The target is a DUF465 domain-containing protein from Pseudomonadota.

Target sequence: MTSTHREDIQRRIIELEVEHRDLDSVIDMLTRDARSEDLQLRRLKKRKLQLKDHIALLKMQLVPDIPA

Starting nanobody, numbered sequentially along the chain: AVQLQASGGGFVQPGGSLRLSCAASGFLSRFAVMGWFRQAPGKEREFVSAIILALGITYYADSVKGRFTISRDNSKNTVYLQMNSLRAEDTATYYCARSLPGRGLIVNPQASYDVWGQGTQVTVSS

All structures and changes in binding described here are computed predictions, not laboratory observations.

## Round 1: Arg30 and Ile57

What happens with glutamine in place of the binder's Arg30 and threonine in place of its Ile57? Arg30 forms a salt bridge with target Glu19 but sits near the like charge of target Arg47. Ile57 rests on target Gln40.

The variant is less likely to bind, by the model, so the starting nanobody remains the working design. No reliable pose emerges to explain why.

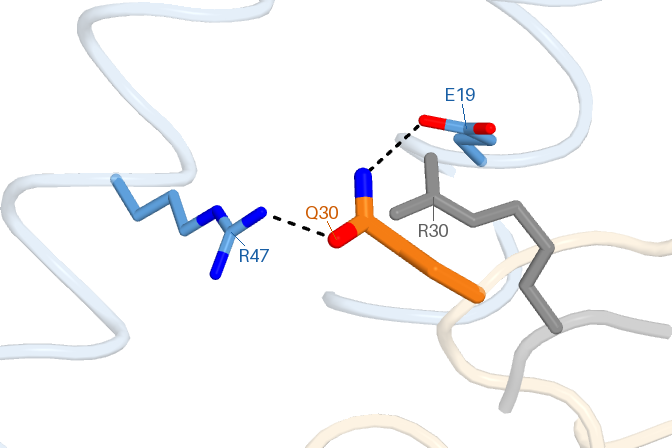
Glutamine in place of Arg30 near target Glu19 and Arg47, with the old side chain gray, the new one orange and target residues blue. The close-ups each come from a single predicted structure, whose polar contacts are dashed; only those that persist from model to model count as bonds in the text.

## Round 2: Phe31 and Gly102

How about isoleucine in place of both Phe31 and Gly102? Phe31, in the binder's CDR1 loop, lies against target Glu19, Asp22 and Leu23. Gly102, in CDR3, grazes target Ser25, Val26 and Met29.

Predicted binding becomes far less likely, and the binder's placement is uncertain. A branched side chain may be a poor substitute for a broad ring, though either edit could be responsible.

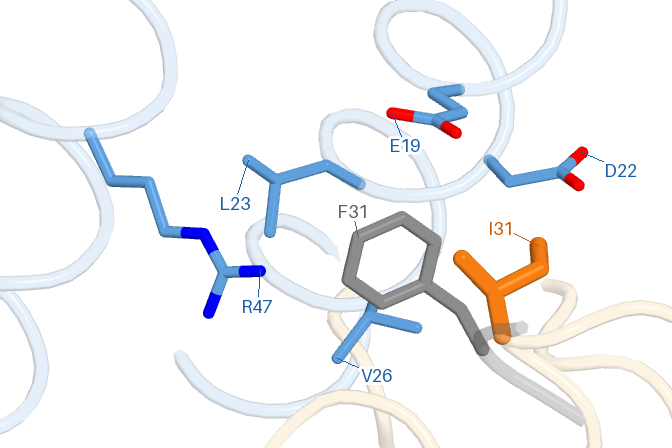
Isoleucine in place of Phe31, near target Glu19, Asp22 and Leu23.

## Round 3: Ser29, Arg30 and Gly102

What follows from aspartate in place of Ser29, lysine in place of Arg30 and alanine in place of Gly102? Ser29 hydrogen-bonds to target Asp22, Arg30 pairs with target Glu19, and Gly102 makes only glancing contact.

The model finds this variant far less likely to bind and cannot place it reliably. Repulsion between the new aspartate and target Asp22 is one plausible cause.

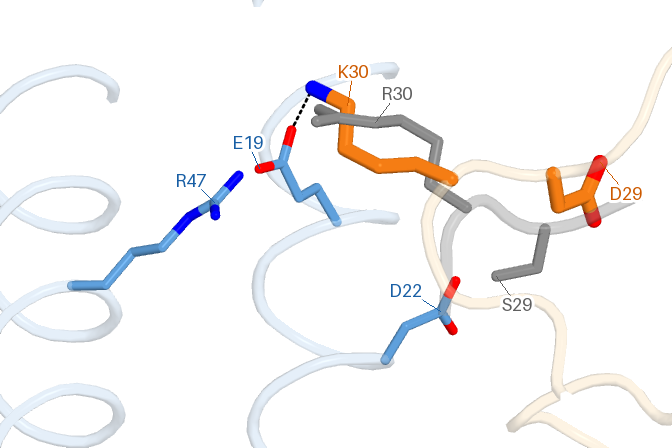
Lysine in place of Arg30 and aspartate in place of Ser29, near target Glu19, Asp22 and Arg47.

## Round 4: Arg30, Phe31 and Ile106

What would you expect from glutamine in place of Arg30, tyrosine in place of Phe31 and asparagine in place of Ile106? The first two positions cover the patch around target Glu19, while Ile106, in CDR3, touches target Met29.

This version is more likely to bind, by the model, and becomes the working design. Gln30 hydrogen-bonds to target Glu19, Tyr31 keeps the old ring's contacts, and Asn106 brushes target Arg32. Glutamine may help by engaging the acid without putting a positive charge beside target Arg47. It also appears in round 1, however, so it guarantees nothing alone.

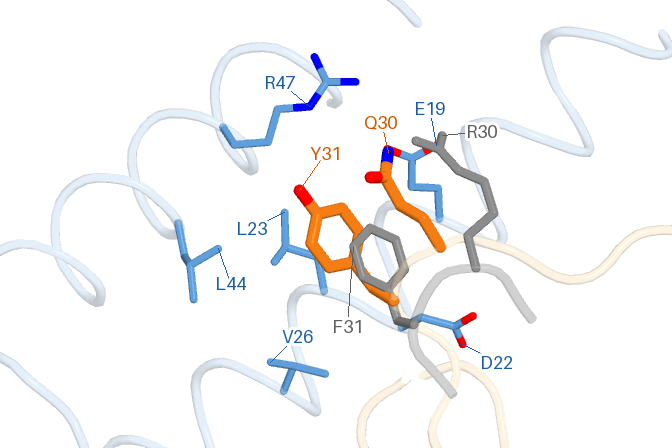
Tyrosine in place of Phe31 and glutamine in place of Arg30, near target Glu19, Asp22, Leu23 and Arg47.

## Round 5: Leu55 and Tyr59

How does CDR2 respond to tyrosine in place of Leu55 and tryptophan in place of Tyr59? Leu55 sits against target Leu44, and Tyr59 just reaches target Met29, Asp33 and Arg35.

The computed chance of binding drops sharply, leaving no dependable pose. The larger side chains may crowd a surface where two leucines already meet comfortably.

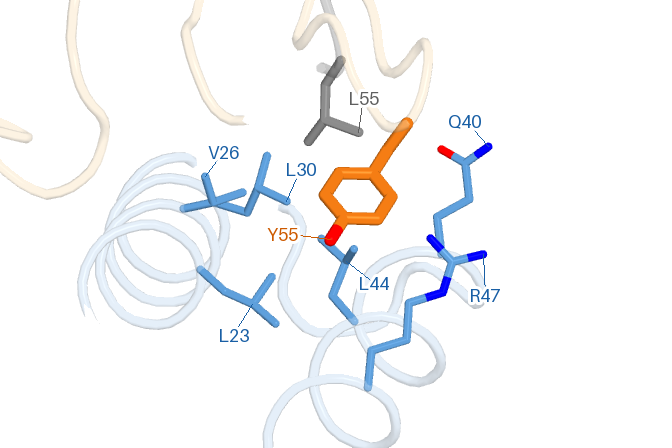
Tyrosine in place of Leu55, near target Leu30, Gln40 and Leu44.

## Round 6: Tyr31, Ile57 and Gly102

What comes of arginine in place of Tyr31, methionine in place of Ile57 and glutamate in place of Gly102? Tyr31 covers target Glu19, Asp22 and Leu23. Ile57 now meets target Leu30, and Gly102 shares a backbone hydrogen bond with target Arg21.

Binding is far less likely, by the model, and the new contacts are uncertain. As in round 2, losing the ring is a suspect, but both rounds also alter binder position 102.

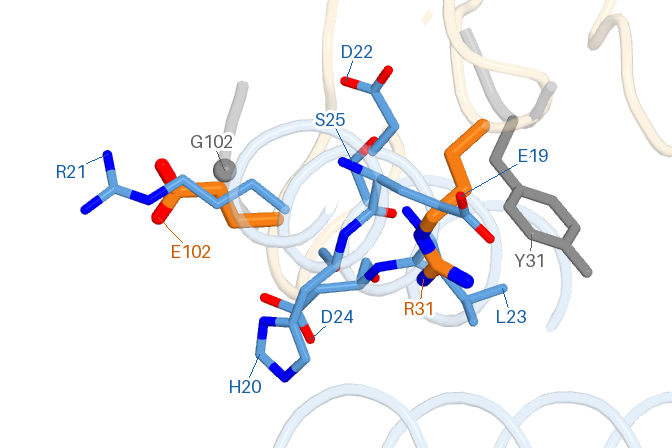
Arginine in place of Tyr31 and glutamate in place of Gly102, along target Glu19 through Ser25.

## Round 7: Asn108 and Asp114

What about aspartate in place of Asn108 and alanine in place of Asp114? Neither CDR3 residue has a lasting contact with the target.

The model rates the pair more likely to bind, and both edits join the working design. The new residues also lack steady contacts, but binder Arg98 gains a salt bridge with target Asp22. Removing Asp114 might free that arginine to face the target, though the two edits cannot be separated here.

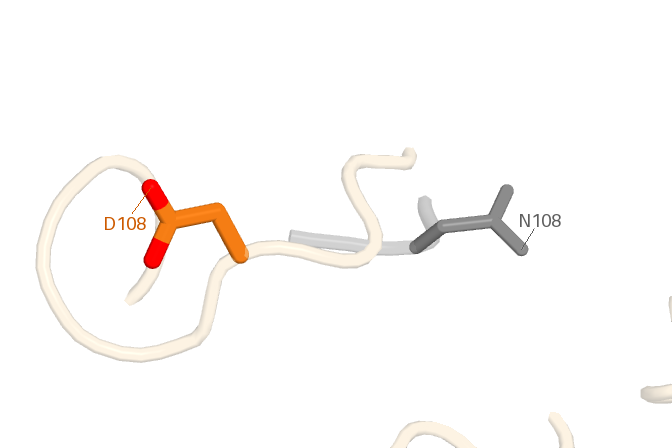
Aspartate in place of Asn108, with no target residue near enough to draw.

## Round 8: Phe27 and Tyr31

Where do glutamine in place of Phe27 and valine in place of Tyr31 lead? Phe27, in CDR1, leans on target Glu15 and Val18. Tyr31 now reaches target Arg47 as well as its earlier partners.

They leave the design far less likely to bind in the prediction, with no settled pose. Removing both rings probably strips much of the loop's packing surface.

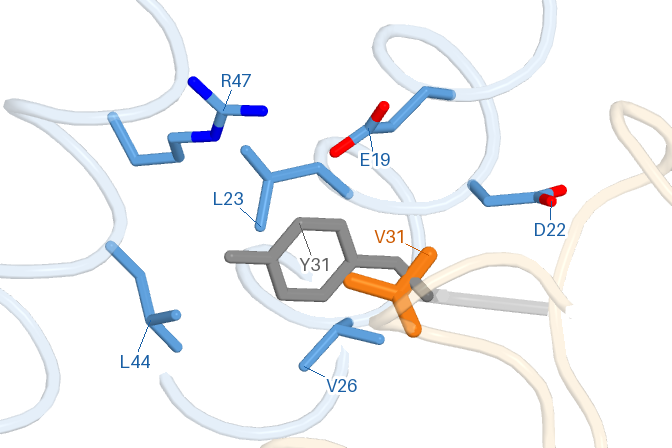
Valine in place of Tyr31, near target Glu19, Asp22, Leu23 and Arg47.

## Round 9: Phe27 and Ala32

And with isoleucine in place of Phe27 and valine in place of Ala32? Phe27 contacts target Glu15 and Val18, while Ala32 skims target Asp22.

The variant is about as likely to bind, by the model, and the working design stands. Ile27 has no steady contact, Val32 still skims target Asp22, and Gln30 loses its hold on target Glu19. Gains elsewhere may compensate, including a salt bridge from binder Arg103 to target Asp24.

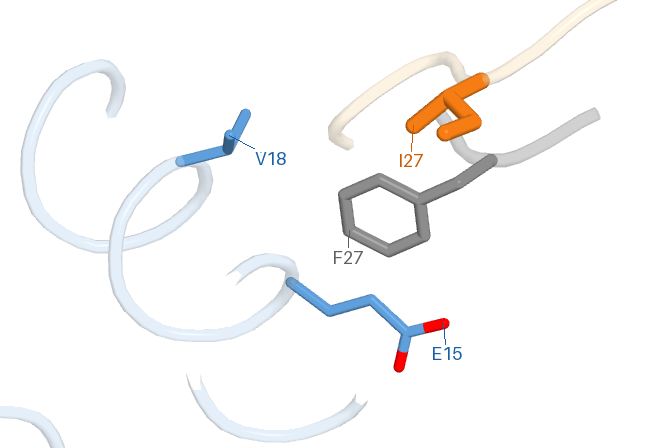
Isoleucine in place of Phe27, near target Glu15 and Val18.

## Round 10: Ser112

What does glutamine in place of Ser112 do? This CDR3 serine has no regular partner on the target.

The predicted likelihood of binding is essentially unchanged, and the edit is set aside. Glutamine finds no partner either, which probably explains the indifference.

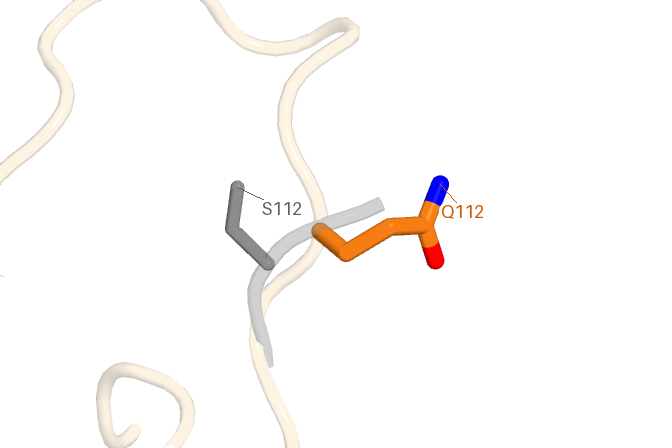
Glutamine in place of Ser112, with no target residue near enough to draw.

## Round 11: Phe27 and Ala32

How does the binder fare with asparagine in place of Phe27 and arginine in place of Ala32? The ring lies on target Glu15 and Val18, and the alanine is just within reach of target Asp22.

It is far less likely to bind, by the model, which offers no trustworthy pose. Arginine might seem a natural partner for aspartate, but it may be too long for a spot that accepts alanine or valine. The polar replacement for Phe27 could also contribute.

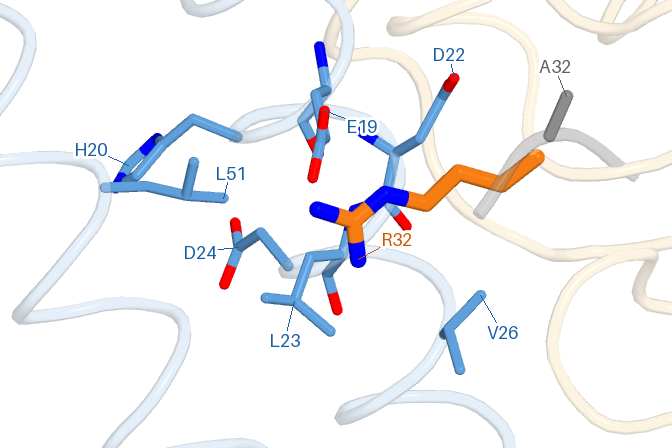
Arginine in place of Ala32, near target Glu19, Asp22 and Leu23.

## Round 12: Phe27, Leu55 and Arg103

What is the effect of tyrosine in place of Phe27, valine in place of Leu55 and lysine in place of Arg103? Phe27 meets target Glu15 and Val18, Leu55 meets target Leu44, and Arg103 lightly touches target Ser25.

By the model, binding becomes less likely. Tyr27 hydrogen-bonds to the backbone of target Glu15 but gives up target Val18, while Lys103 keeps the light contact. Val55 only grazes target Leu30, Gln40 and Leu44. Lost hydrophobic packing may outweigh the added hydrogen bond.

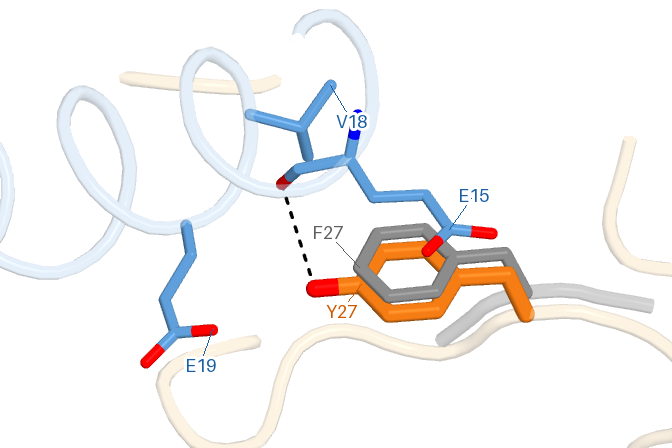
Tyrosine in place of Phe27, near target Glu15, Val18 and Glu19.

## Round 13: Gln30, Ile52 and Arg103

What if we have glutamate in place of Gln30, aspartate in place of Ile52 and serine in place of Arg103? Gln30 hydrogen-bonds to target Glu19, Ile52 in CDR2 covers target Val26 and Met29, and Arg103 brushes target Ser25.

The result is predicted to be far less likely to bind, and its pose is unresolved. Both acids look costly, since one would face another acid and the other a hydrophobic patch.

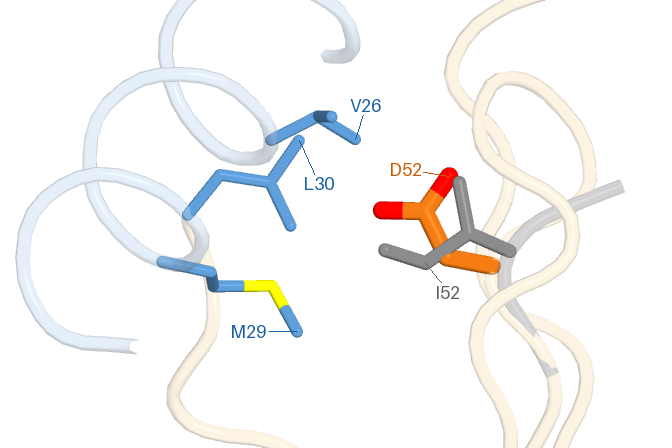
Aspartate in place of Ile52, near target Val26, Met29 and Leu30.

## Round 14: Ser29 and Pro101

How would you judge isoleucine in place of Ser29 and asparagine in place of Pro101? Ser29 touches target Glu19 and hydrogen-bonds to target Asp22. Pro101, in CDR3, sits loosely by target Val18, Arg21 and Asp22.

The model makes binding far less likely and yields no convincing complex. Isoleucine cannot supply serine's hydroxyl, and removing proline may loosen CDR3, so either edit could account for the loss.

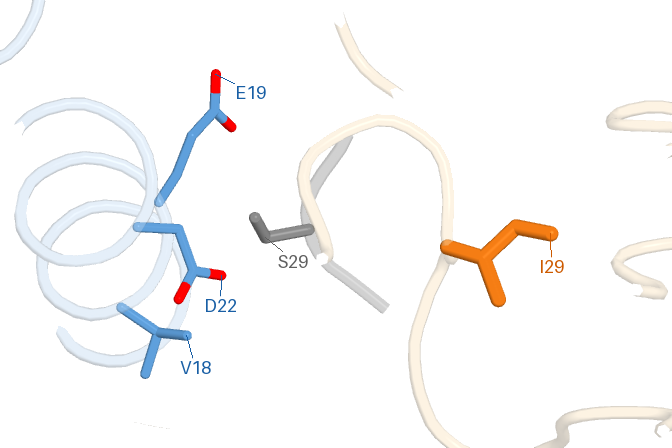
Isoleucine in place of Ser29, near target Val18, Glu19 and Asp22.

## Round 15: Ile57 and Gly102

What do threonine in place of Ile57 and asparagine in place of Gly102 bring? Ile57 rests on target Leu30, while Gly102 now only grazes target Arg21, Asp22 and Ser25.

Together they make binding more likely, by the model, and both enter the working design. Thr57 has no steady contact, but the backbone of Asn102 hydrogen-bonds to target Ser25. Binder Asn106 and the backbone of Leu105 gain hydrogen bonds to target Arg32, and binder Val107 settles against target Met29. Meanwhile, binder Thr58 and Tyr59 lose contacts.

A better-seated CDR3 seems to outweigh what CDR2 gives up. Notice that binder position 102 need not be glycine, despite the earlier combinations that fare poorly.

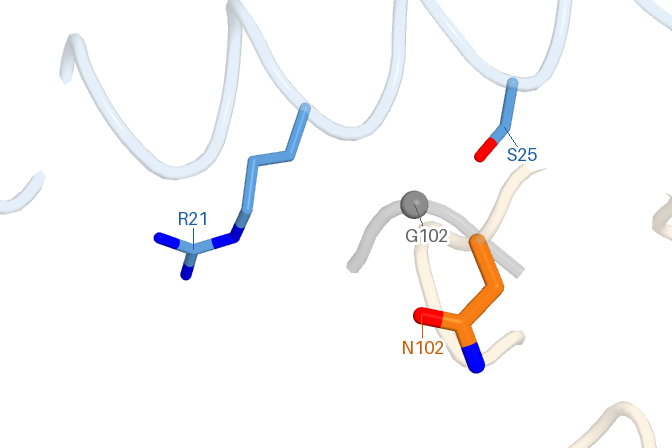
Asparagine in place of Gly102, near target Arg21 and Ser25.

## Round 16: Ser99

What happens with alanine in place of Ser99? This CDR3 serine makes only faint contact with target Asp22.

The design is more likely to bind, by the model, and the edit is kept. Ala99 has no consistent target contact, so although the gain belongs to this single edit, the contacts do not explain it.

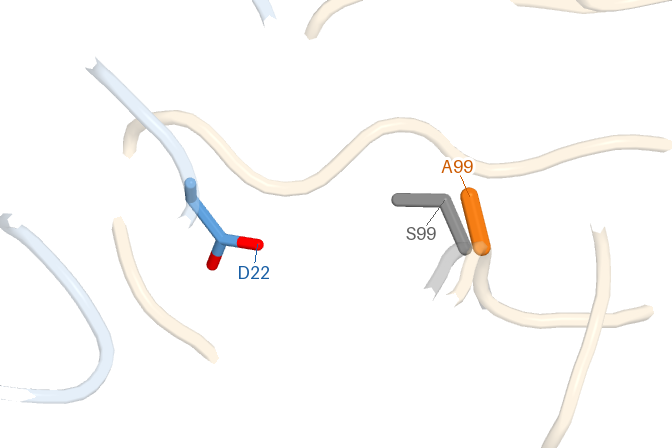
Alanine in place of Ser99, near target Asp22.

## What the predictions favor

The best design carries the edits of rounds 4, 7, 15 and 16. By the model, it is far more likely to bind than the starting nanobody, and its interface is confidently predicted.

Final sequence: AVQLQASGGGFVQPGGSLRLSCAASGFLSQYAVMGWFRQAPGKEREFVSAIILALGTTYYADSVKGRFTISRDNSKNTVYLQMNSLRAEDTATYYCARALPNRGLNVDPQASYAVWGQGTQVTVSS

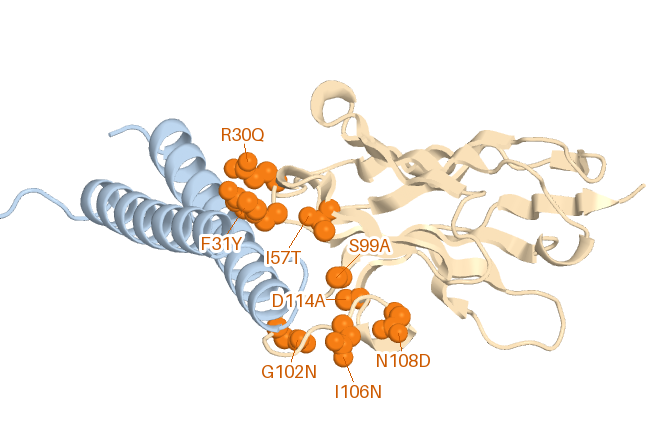
The final complex, with the target pale blue, the binder pale orange and side chains that differ from the start as orange spheres.

So what does this target want? In the binder's CDR1, the predictions favor a small hydrogen-bonding Ser29 facing target Asp22, a neutral polar Gln30 facing target Glu19, and an aromatic residue at position 31 spanning both acids and target Leu23. Binder Phe27 covers target Glu15 and Val18, though isoleucine is tolerated there alongside Val32. In CDR2, they favor medium-sized hydrophobic side chains, with Ile52 against target Val26 and Met29, and Leu55 against target Leu44.

CDR3 supplies complementary charge, pairing Arg98 with target Asp22 and Arg103 with target Asp24. Its Pro101 lies against target Arg21 and Asp22, while Leu105 and Val107 cover target Met29. Hydrogen bonds, mostly from the loop's backbone, reach target Ser25, Asp28 and Arg32. Binder positions with no steady contact matter too, as Ala99 shows.

The predictions disfavor acids at binder positions 29, 30 and 52, loss of the ring at 31, a long charged residue at 32, and larger rings at 55 and 59. Each warning comes from combined edits, so treat it as a likely liability rather than an isolated effect.